Nanobody recognition of a mycobacterial HTH cro/C1-type domain-containing protein

The target was an HTH cro/C1-type domain-containing protein from Mycobacterium: MAQLEPSHPATTYFAERLQELASTTNVRTHDDSGQVRKMTPLRLQKLLKEQAPDLPVSQTQIYRYYHGEAAPRLDVVWELAHLLGVSPRAFLPE

The starting binder was a nanobody, numbered sequentially along its chain like the target: QVQLQESGGGLVAAGGSLRLSCAASGNTSSIQTYGWYRQAPGKERELVASININDVTRYADSVKGRFTISRDNAKNTVYLAMASLKPEDTAVYYCAAAEGLIFPRYWGSASDYDYWGQGTQVTVSS

The predicted pose of the binder on its target:
């Protein structure tokens, strides 16, 4: 029946906001031809690694954040917010 | 293609205020970041303020507390409200727009902006 425990509402909210923000975000990556591209989980992970190399966030972790399977640490939340052009508060309900 | 047209520049006494406007036309739905640059005679062009599609703003230290960037989405217009103007604010001010977000580490990079206006002169007399 309950194969997985329900995610905490905050983890679910984070995932929904992350997906929503990424789906409307375009970015210029500086290791491509300089073209503007849509944000993807893999592109977000790569940009996070460039922006904050001391934060070891794997490709697997980014997908877990997208699917509500894990909540990121506050430092990861901070850096993700800056990459997506929002306040960190965008990831918390009012 | 996006076209940007600045207005609102002019001559103002030190301590005065001006509001610059930048009207965007064309495929404006593709724009995710707007910026105001300035270039004084003999100096390099510098970004003084930016605003993105989520209304997050950023300012150069030299204008913080005195300048305010804002936008009116319905009018496709970006504003720069300049207060407490100083002679060192004298420059040509350019509106710029980018089709993507600009990361904090690349904040002042002009090459990340895809479209530019022709500029409007702001002169602050002492």
């Amino acid at each position: 029946m309950a194969q997985l425990e329900p995610s905490h509402p905050a983890t679910t909210y984070f995932a929904e906001r992350l997906q929503e923000l990424a789906s409307t975000t375009n970015v210029r990556t500086h290791d491509d031809s300089g073209q503007v591209r849509k944000m993807t989980p893999l592109r977000l992970q790569k940009l996070l690694k460039e922006q904050a190399p001391d934060l070891p966030v794997s490709q697997t972790q980014i997908y877990r954040y997208y699917h509500g399977e894990a909540a990121p640490r506050l430092d990861v939340v901070w850096e993700l917010a800056h990459l997506l052009g929002v306040s960190p508060r965008a990831f918390l309900p009012e | 293609q996006v076209q940007l047209q600045e207005s609102g520049g002019g001559l103002v006494a030190a301590g005065g205020s001006l509001r610059l406007s930048c009207a965007a036309s064309g495929n404006t739905s593709s724009i995710q970041t707007y910026g105001w640059y300035r270039q004084a005679p003999g100096k390099e062009r510098e970004l003084v303020a930016s605003i993105n599609i989520n209304d997050v703003t950023r300012y150069a230290d030299s204008v913080k507390g005195r300048f305010t960037i804002s936008r009116d989405n319905a009018k496709n217009t970006v504003y720069l409200a300049m207060a407490s103007l100083k002679p060192e604010d004298t420059a040509v001010y350019y509106c710029a727009a980018a089709e993507g977000l600009i990361f904090p580490r690349y904040w002042g990079s002009a090459s990340d902006y895809d479209y530019w206006g022709q500029g409007t002169q702001v002169t602050v007399s002492s």

Every structure and binding outcome here was predicted, and nothing was measured.

The first mutant combined F103W and D114E, both in the binder's CDR3, and ranked far worse than its parent, the starting design. F103 had rested against the target's hydrophobic V27, L47 and L83, while D114 formed a salt bridge with target R28. The mutant could not be placed reliably on the target. Both swaps kept the chemistry but added size, so crowding was a possible cause.

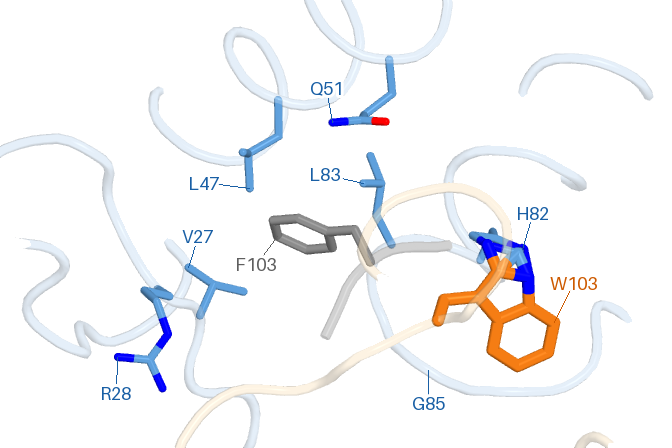
F103W near target V27, L47 and L83, with the old side chain gray, the new one orange and target residues blue. Throughout, dashed lines are the polar contacts of just the one model drawn; the text counts only contacts that most of the models share.

The next mutant carried I31V in CDR1, V56F in CDR2, and E99G and L101A in CDR3. The predicted effect was strongly negative. I31 had no lasting contact, but V56 had touched target V86, E99 target V36, and L101 target T25 and L84. L101 also made a backbone-to-backbone hydrogen bond with target N26. No dependable pose emerged, and lost packing at 99 and 101 was only one possible explanation.

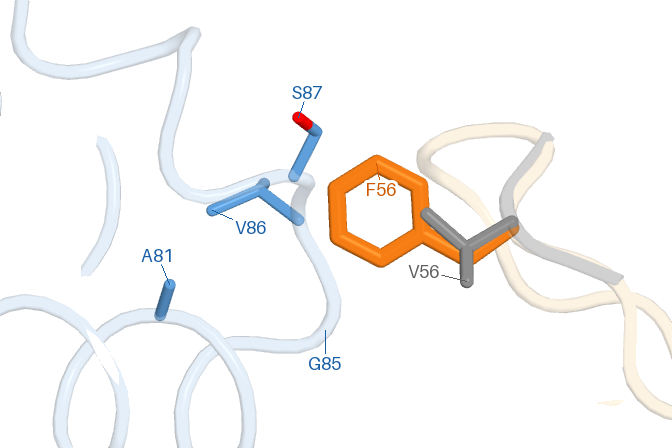
V56F overlaid on the parent's pose, near target G85, V86 and S87.

N52L with G100V was predicted to be very harmful, and the binding mode became uncertain. In CDR2, N52 had hydrogen-bonded to the backbone of target G85, which a leucine side chain cannot do. G100 had only grazed target N26, V27 and V36, and a branched valine may have fitted poorly there.

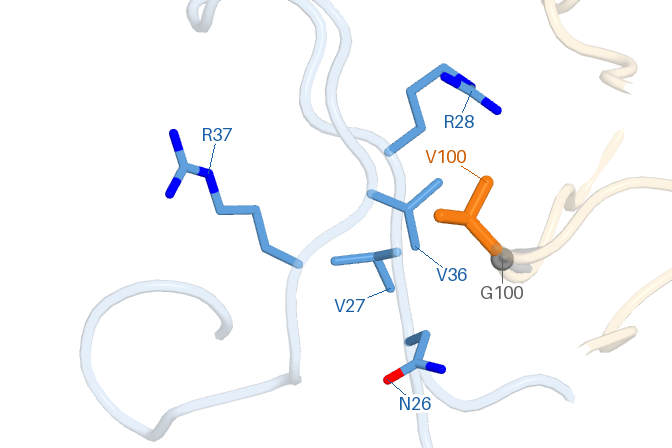
G100V overlaid on the parent's pose, near target N26, V27 and V36.

Pairing N52D with F103W also ranked far worse, again without a credible pose. Aspartate resembles asparagine in shape but lacks the amide group that could donate a hydrogen bond to target G85. Tryptophan at 103 had now appeared in two unfavorable mutants, though never alone.

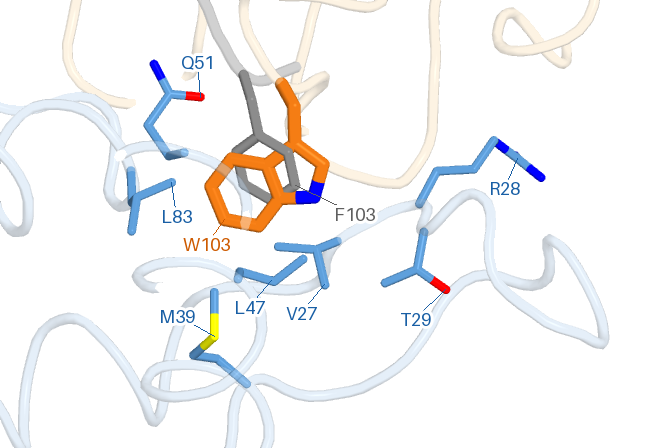
F103W near target V27, L47, Q51 and L83.

V56W and G100Q together were expected to hurt. W56 extended valine's contact with target V86 to G85 and S87, while Q100 lay against target V27 and R28 and hydrogen-bonded to the R28 backbone. However, binder N54 lost its hydrogen bond to the target G85 backbone, and binder D112 its salt bridge with R28. The larger side chains seemed to gain contacts at their neighbors' expense. The starting design remained the parent.

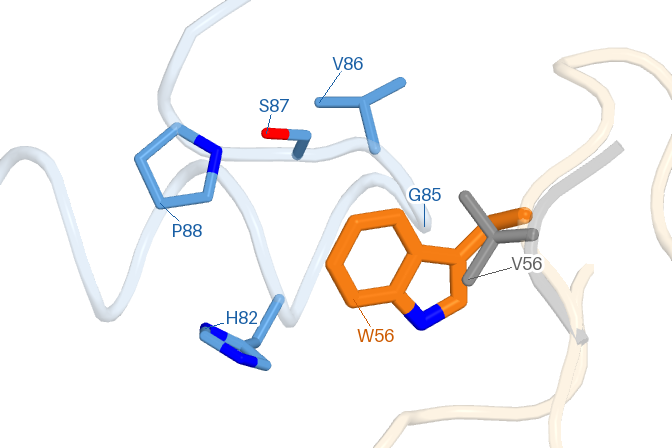
V56W beside target G85, V86 and S87.

A mutant with V56Y and R105K ranked better and became the parent. Y56 covered the target's G85–S87 loop, and also packed against and hydrogen-bonded to target H82. In CDR3, K105 gave up arginine's hydrogen bond to the backbone of target E50 and merely brushed E50 and Q51. The contacts pointed to tyrosine, which offers both a flat ring and a polar tip, although the swaps were not tested separately.

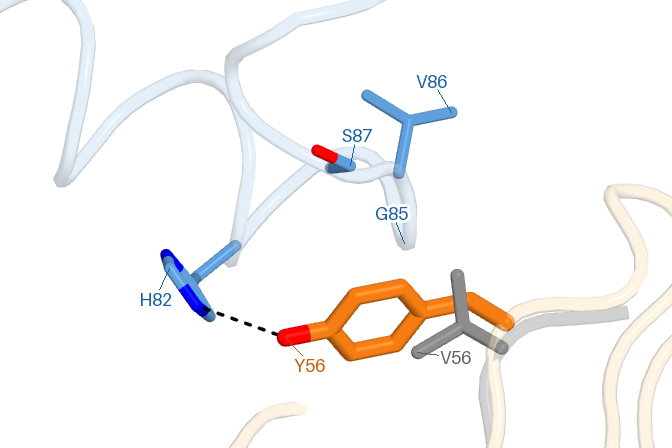
V56Y beside target H82, G85, V86 and S87.

For Q32L, Y56M, K105N and D114K, the predicted effect was sharply negative, and no trustworthy complex was found. In CDR1, Q32 had packed against target T25 and N26 and hydrogen-bonded to the backbone of T24 and N26. Leucine could not make those bonds, methionine lacked the ring and hydroxyl of Y56, and K114 put a positive charge where aspartate had paired with target R28. Any of these could have outweighed the change at lightly engaged 105.

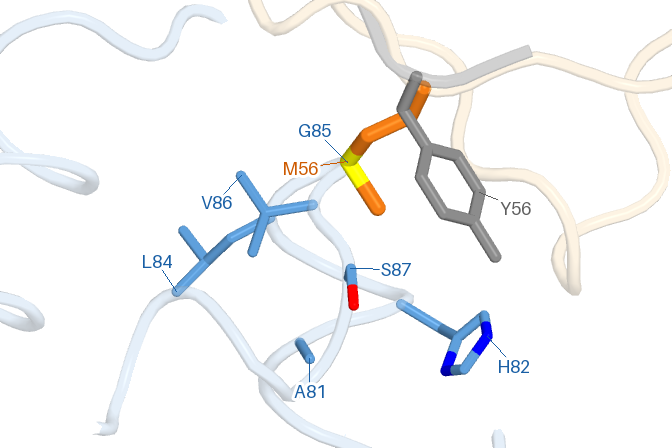
Y56M overlaid on the parent's pose, near target H82, G85 and V86.

I53R in CDR2 with Y106E in CDR3 was predicted to be harmful. R53 packed against and hydrogen-bonded to target T24, which isoleucine had scarcely reached, and binder K105 moved against target Q51. But E106 lost most of tyrosine's contact with target H30, binder D112 lost its hydrogen bond to H30, and Y56 left target S87. The losses around H30 may have outweighed the gain at T24.

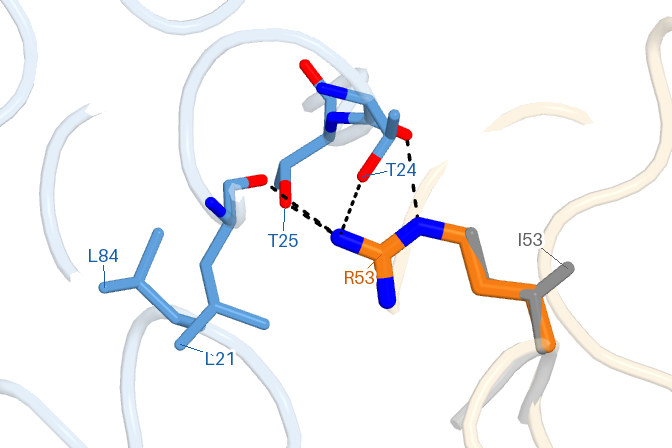
I53R near target L21, T24 and T25.

The combination of N54H, Y56T, P104R and K105L ranked worse. H54 still touched target V86 but lacked the hydrogen bond that N54 made to the target L84 backbone in this parent. T56 bonded to the G85 backbone without tyrosine's broad packing. R104 traded proline's contacts with target Q51 and H82 for a salt bridge to E79, while L105 stayed peripheral. The new polar contacts apparently did not repay the lost fit.

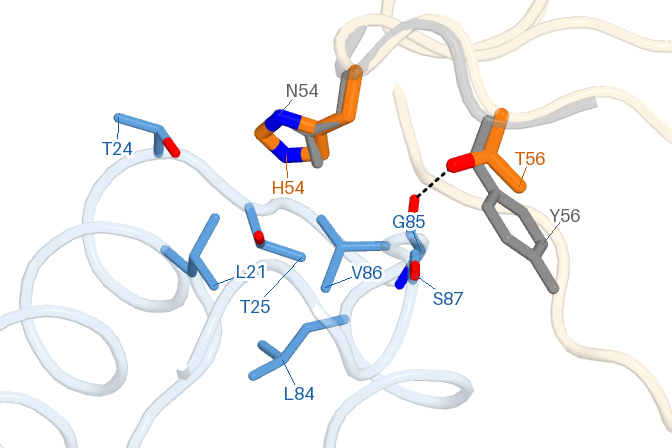
Y56T and N54H near target L84, G85, V86 and S87.

N52H, N54S, R58S and Y106L were together expected to hurt badly, and the mutant had no well-defined pose. The swaps removed both CDR2 asparagines that bonded to the target backbone at L84 and G85, along with the ring that lay on target H30. R58, also in CDR2, had only skimmed target H82 and was a less likely cause.

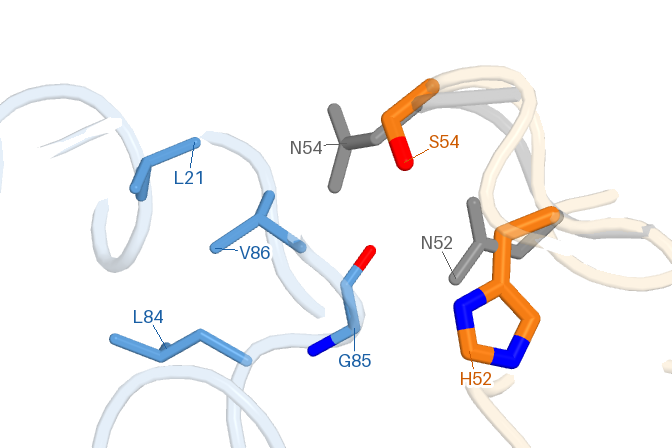
N54S and N52H overlaid on the parent's pose, near target L84, G85 and V86.

P104N with K105Y ranked far worse. N104 retained little of proline's packing on target Q51 and H82. Y105 took over those contacts and hydrogen-bonded to target E79, and binder F103 also reached Q51. Meanwhile Y56 lost its packing on H82, Y106 left target H30, and D112 lost its salt bridge. Such scattered changes suggested a rearranged CDR3, perhaps because proline no longer restrained it.

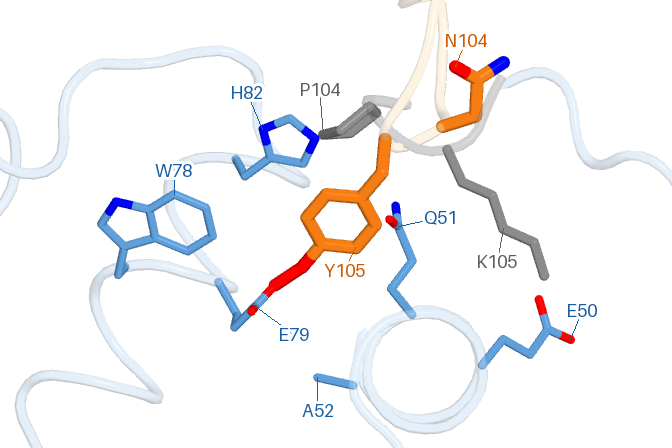
K105Y and P104N near target Q51, E79 and H82.

The predicted effect of Y56M with G100R was strongly negative, with no reliable placement on the target. Methionine again replaced the tyrosine spanning target H82 and G85–S87. Arginine brought a long, charged side chain to a position where glycine had already lain close to target N26, V27 and V36.

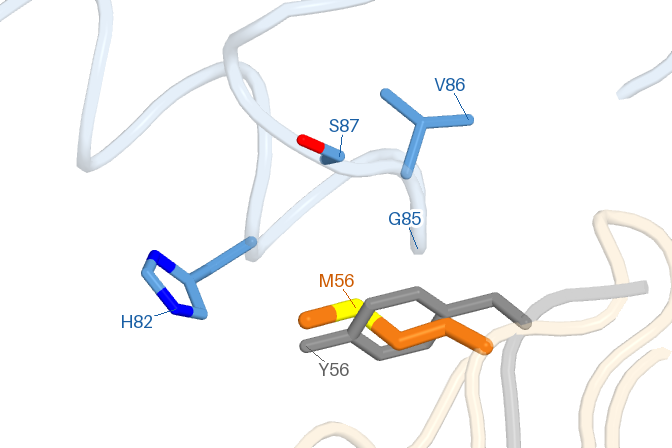
Y56M near target H82, G85, V86 and S87.

R58H with D112Y was predicted to be harmful. H58 lost arginine's faint contact with target H82. In CDR3, Y112 packed against target R28 and H30 and kept a hydrogen bond to H30, but could not form aspartate's salt bridge with R28. A bulky ring may have suited this polar site poorly, though the contacts did not settle the cause.

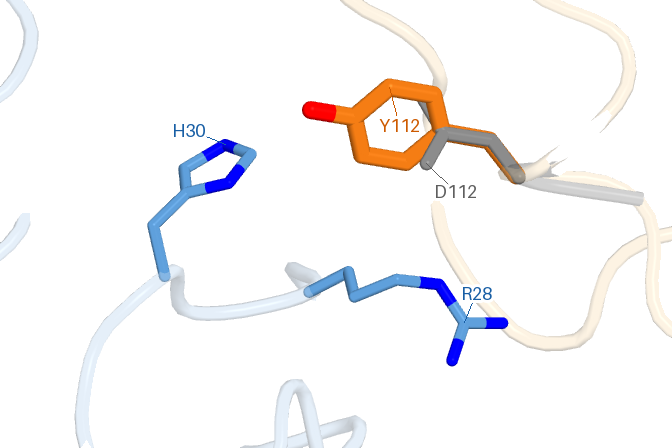
D112Y beside target R28 and H30.

R58Y with G100A was predicted to be harmless, ranking about level with the parent, and was not carried forward. Y58 made no lasting contact, while the methyl group of A100 settled against target V27 and V36. Binder F103, however, left target V27, L47 and L83 for H82, and Y106 gained contacts with Q51 and H82. Gains and losses may have canceled.

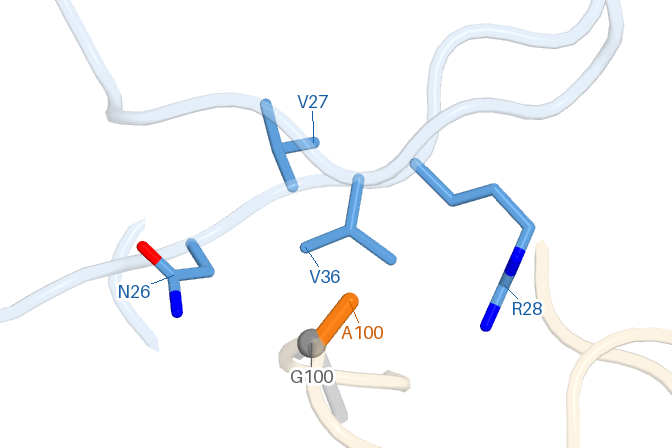
G100A near target N26, V27 and V36.

For I53K, E99R, L101I and S109R, the predicted effect was positive, and this mutant became the parent. K53 packed against and hydrogen-bonded to target T24, much as R53 had. In CDR3, R109 did the same with target H30, where serine had made no lasting contact. Binder D112 exchanged its hydrogen bond to H30 for a backbone bond to target R28. I101 kept its packing on target T25 and its backbone bond to N26, touching G85 instead of L84. R99 still lay on target V36, though close to the like charge of R28. The longer reach at 53 and 109 was a plausible source of the gain, but no swap was isolated.

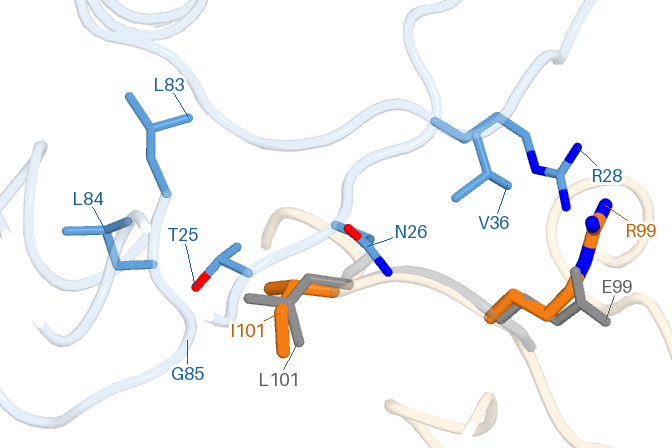
L101I and E99R near target T25, N26, R28, V36 and G85.

A mutant bearing Y56F, F103D, D112N and D114Y ranked far worse and yielded no convincing pose. It removed the hydroxyl available to bond with target H82 and both acidic partners of target R28. It also put a carboxylate where phenylalanine had met target V27, L47 and L83, a likely penalty because charges are costly to bury among nonpolar groups.

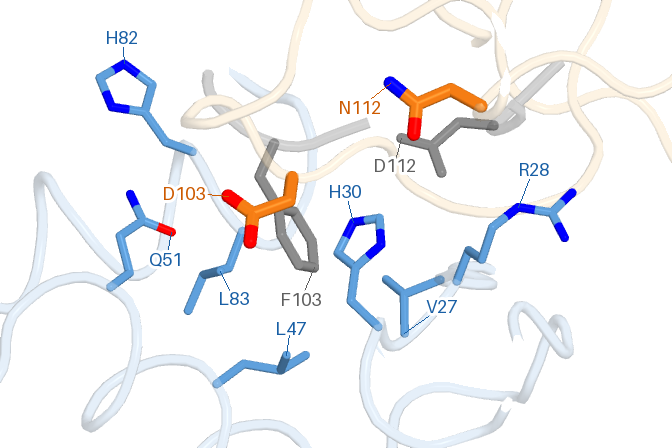
F103D and D112N overlaid on the parent's pose, near target V27, R28, H30, L47 and L83.

G100A with F103L was predicted to be helpful, and both swaps were carried into a new parent. A100 turned glycine's glancing contacts into packing on target N26, V27 and V36, while L103 kept phenylalanine's contacts with target V27, L47 and L83. In the earlier mutant with A100, F103 had left that patch. The smaller leucine may therefore have fitted better alongside the added methyl group, although the two backgrounds differed elsewhere too.

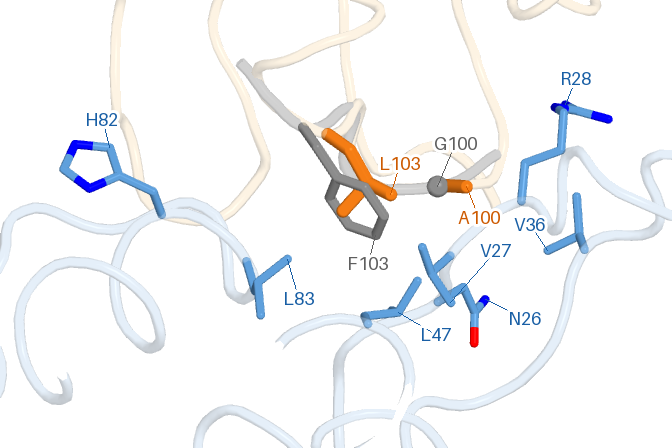
F103L and G100A near target N26, V27, V36, L47 and L83.

T57P with D112S was expected neither to help nor to hurt, and the parent was retained. Position 57, in CDR2, had no lasting contact either way. S112 lost the salt bridge and packing with target R28, but kept its backbone bond and added a hydrogen bond to H30. Binder Y106 gained packing and a hydrogen bond at target T29, while L103 slipped from V27 and L83.

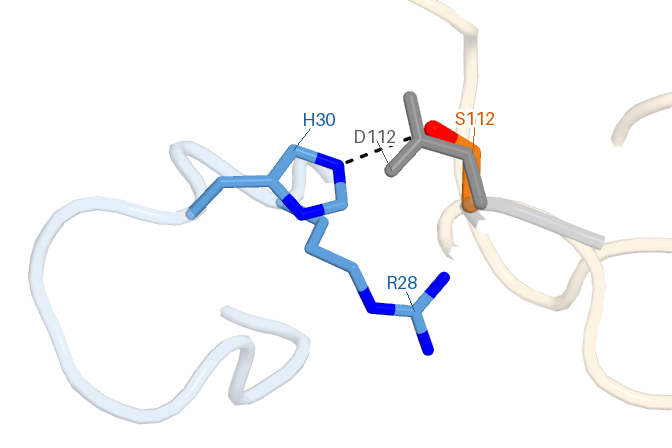
D112S beside target R28 and H30.

I102P with D112S likewise ranked about the same and was not kept. Neither residue at CDR3 position 102 engaged the target steadily, and S112 held only its backbone bond to target R28. Binder L103 traded target L83 for Q51, while P104 picked up L83 and I101 gained packing on G85. The salt bridge at 112 thus appeared dispensable, perhaps because binder D114 could still pair with R28.

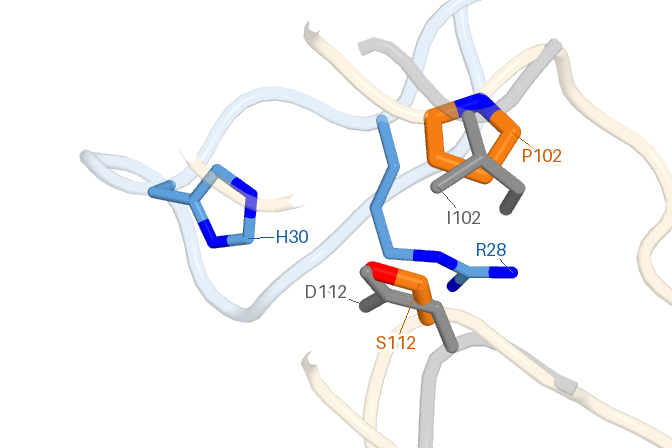
D112S and I102P, with target R28 and H30.

The best design overall carried I53K, V56Y, E99R, G100A, L101I, F103L, R105K and S109R. It ranked far better than the start, with a confidently predicted interface: QVQLQESGGGLVAAGGSLRLSCAASGNTSSIQTYGWYRQAPGKERELVASINKNDYTRYADSVKGRFTISRDNAKNTVYLAMASLKPEDTAVYYCAAARAIILPKYWGRASDYDYWGQGTQVTVSS

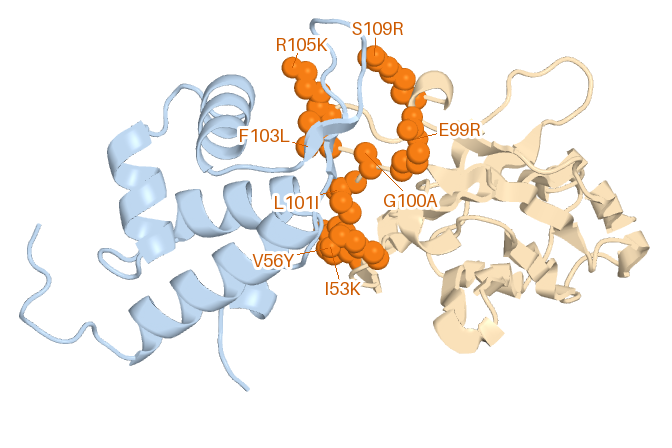
The whole final complex, with the target pale blue, the binder pale orange and side chains that differ from the start as orange spheres.

For this target, the predictions favored a closely fitted, nonpolar CDR3 center. That meant alanine at binder position 100 against target V27 and V36, isoleucine or leucine at 101 with a backbone bond to N26, leucine at 103 against V27, L47 and L83, and proline at 104 beside H82. Around it, they favored side chains able to hydrogen-bond to the target backbone: binder Q32 at T24 and N26, and binder N52 and N54 at L84 and G85. The best design also used Y56 to span target H82 and G85–S87, K53 to reach T24, Y106 and R109 to contact H30, and aspartates at 112 and 114 to meet R28, with serine tolerated at 112.

The predictions disfavored mutants with anything larger than alanine at 100, tryptophan or aspartate at 103, tyrosine at 112, or a replacement for Q32, N52, N54, Y56, P104, Y106 or D114. These swaps all came in combinations, so their individual costs remained uncertain. New contacts tended to be favored only when the surrounding packing and backbone hydrogen bonds largely survived.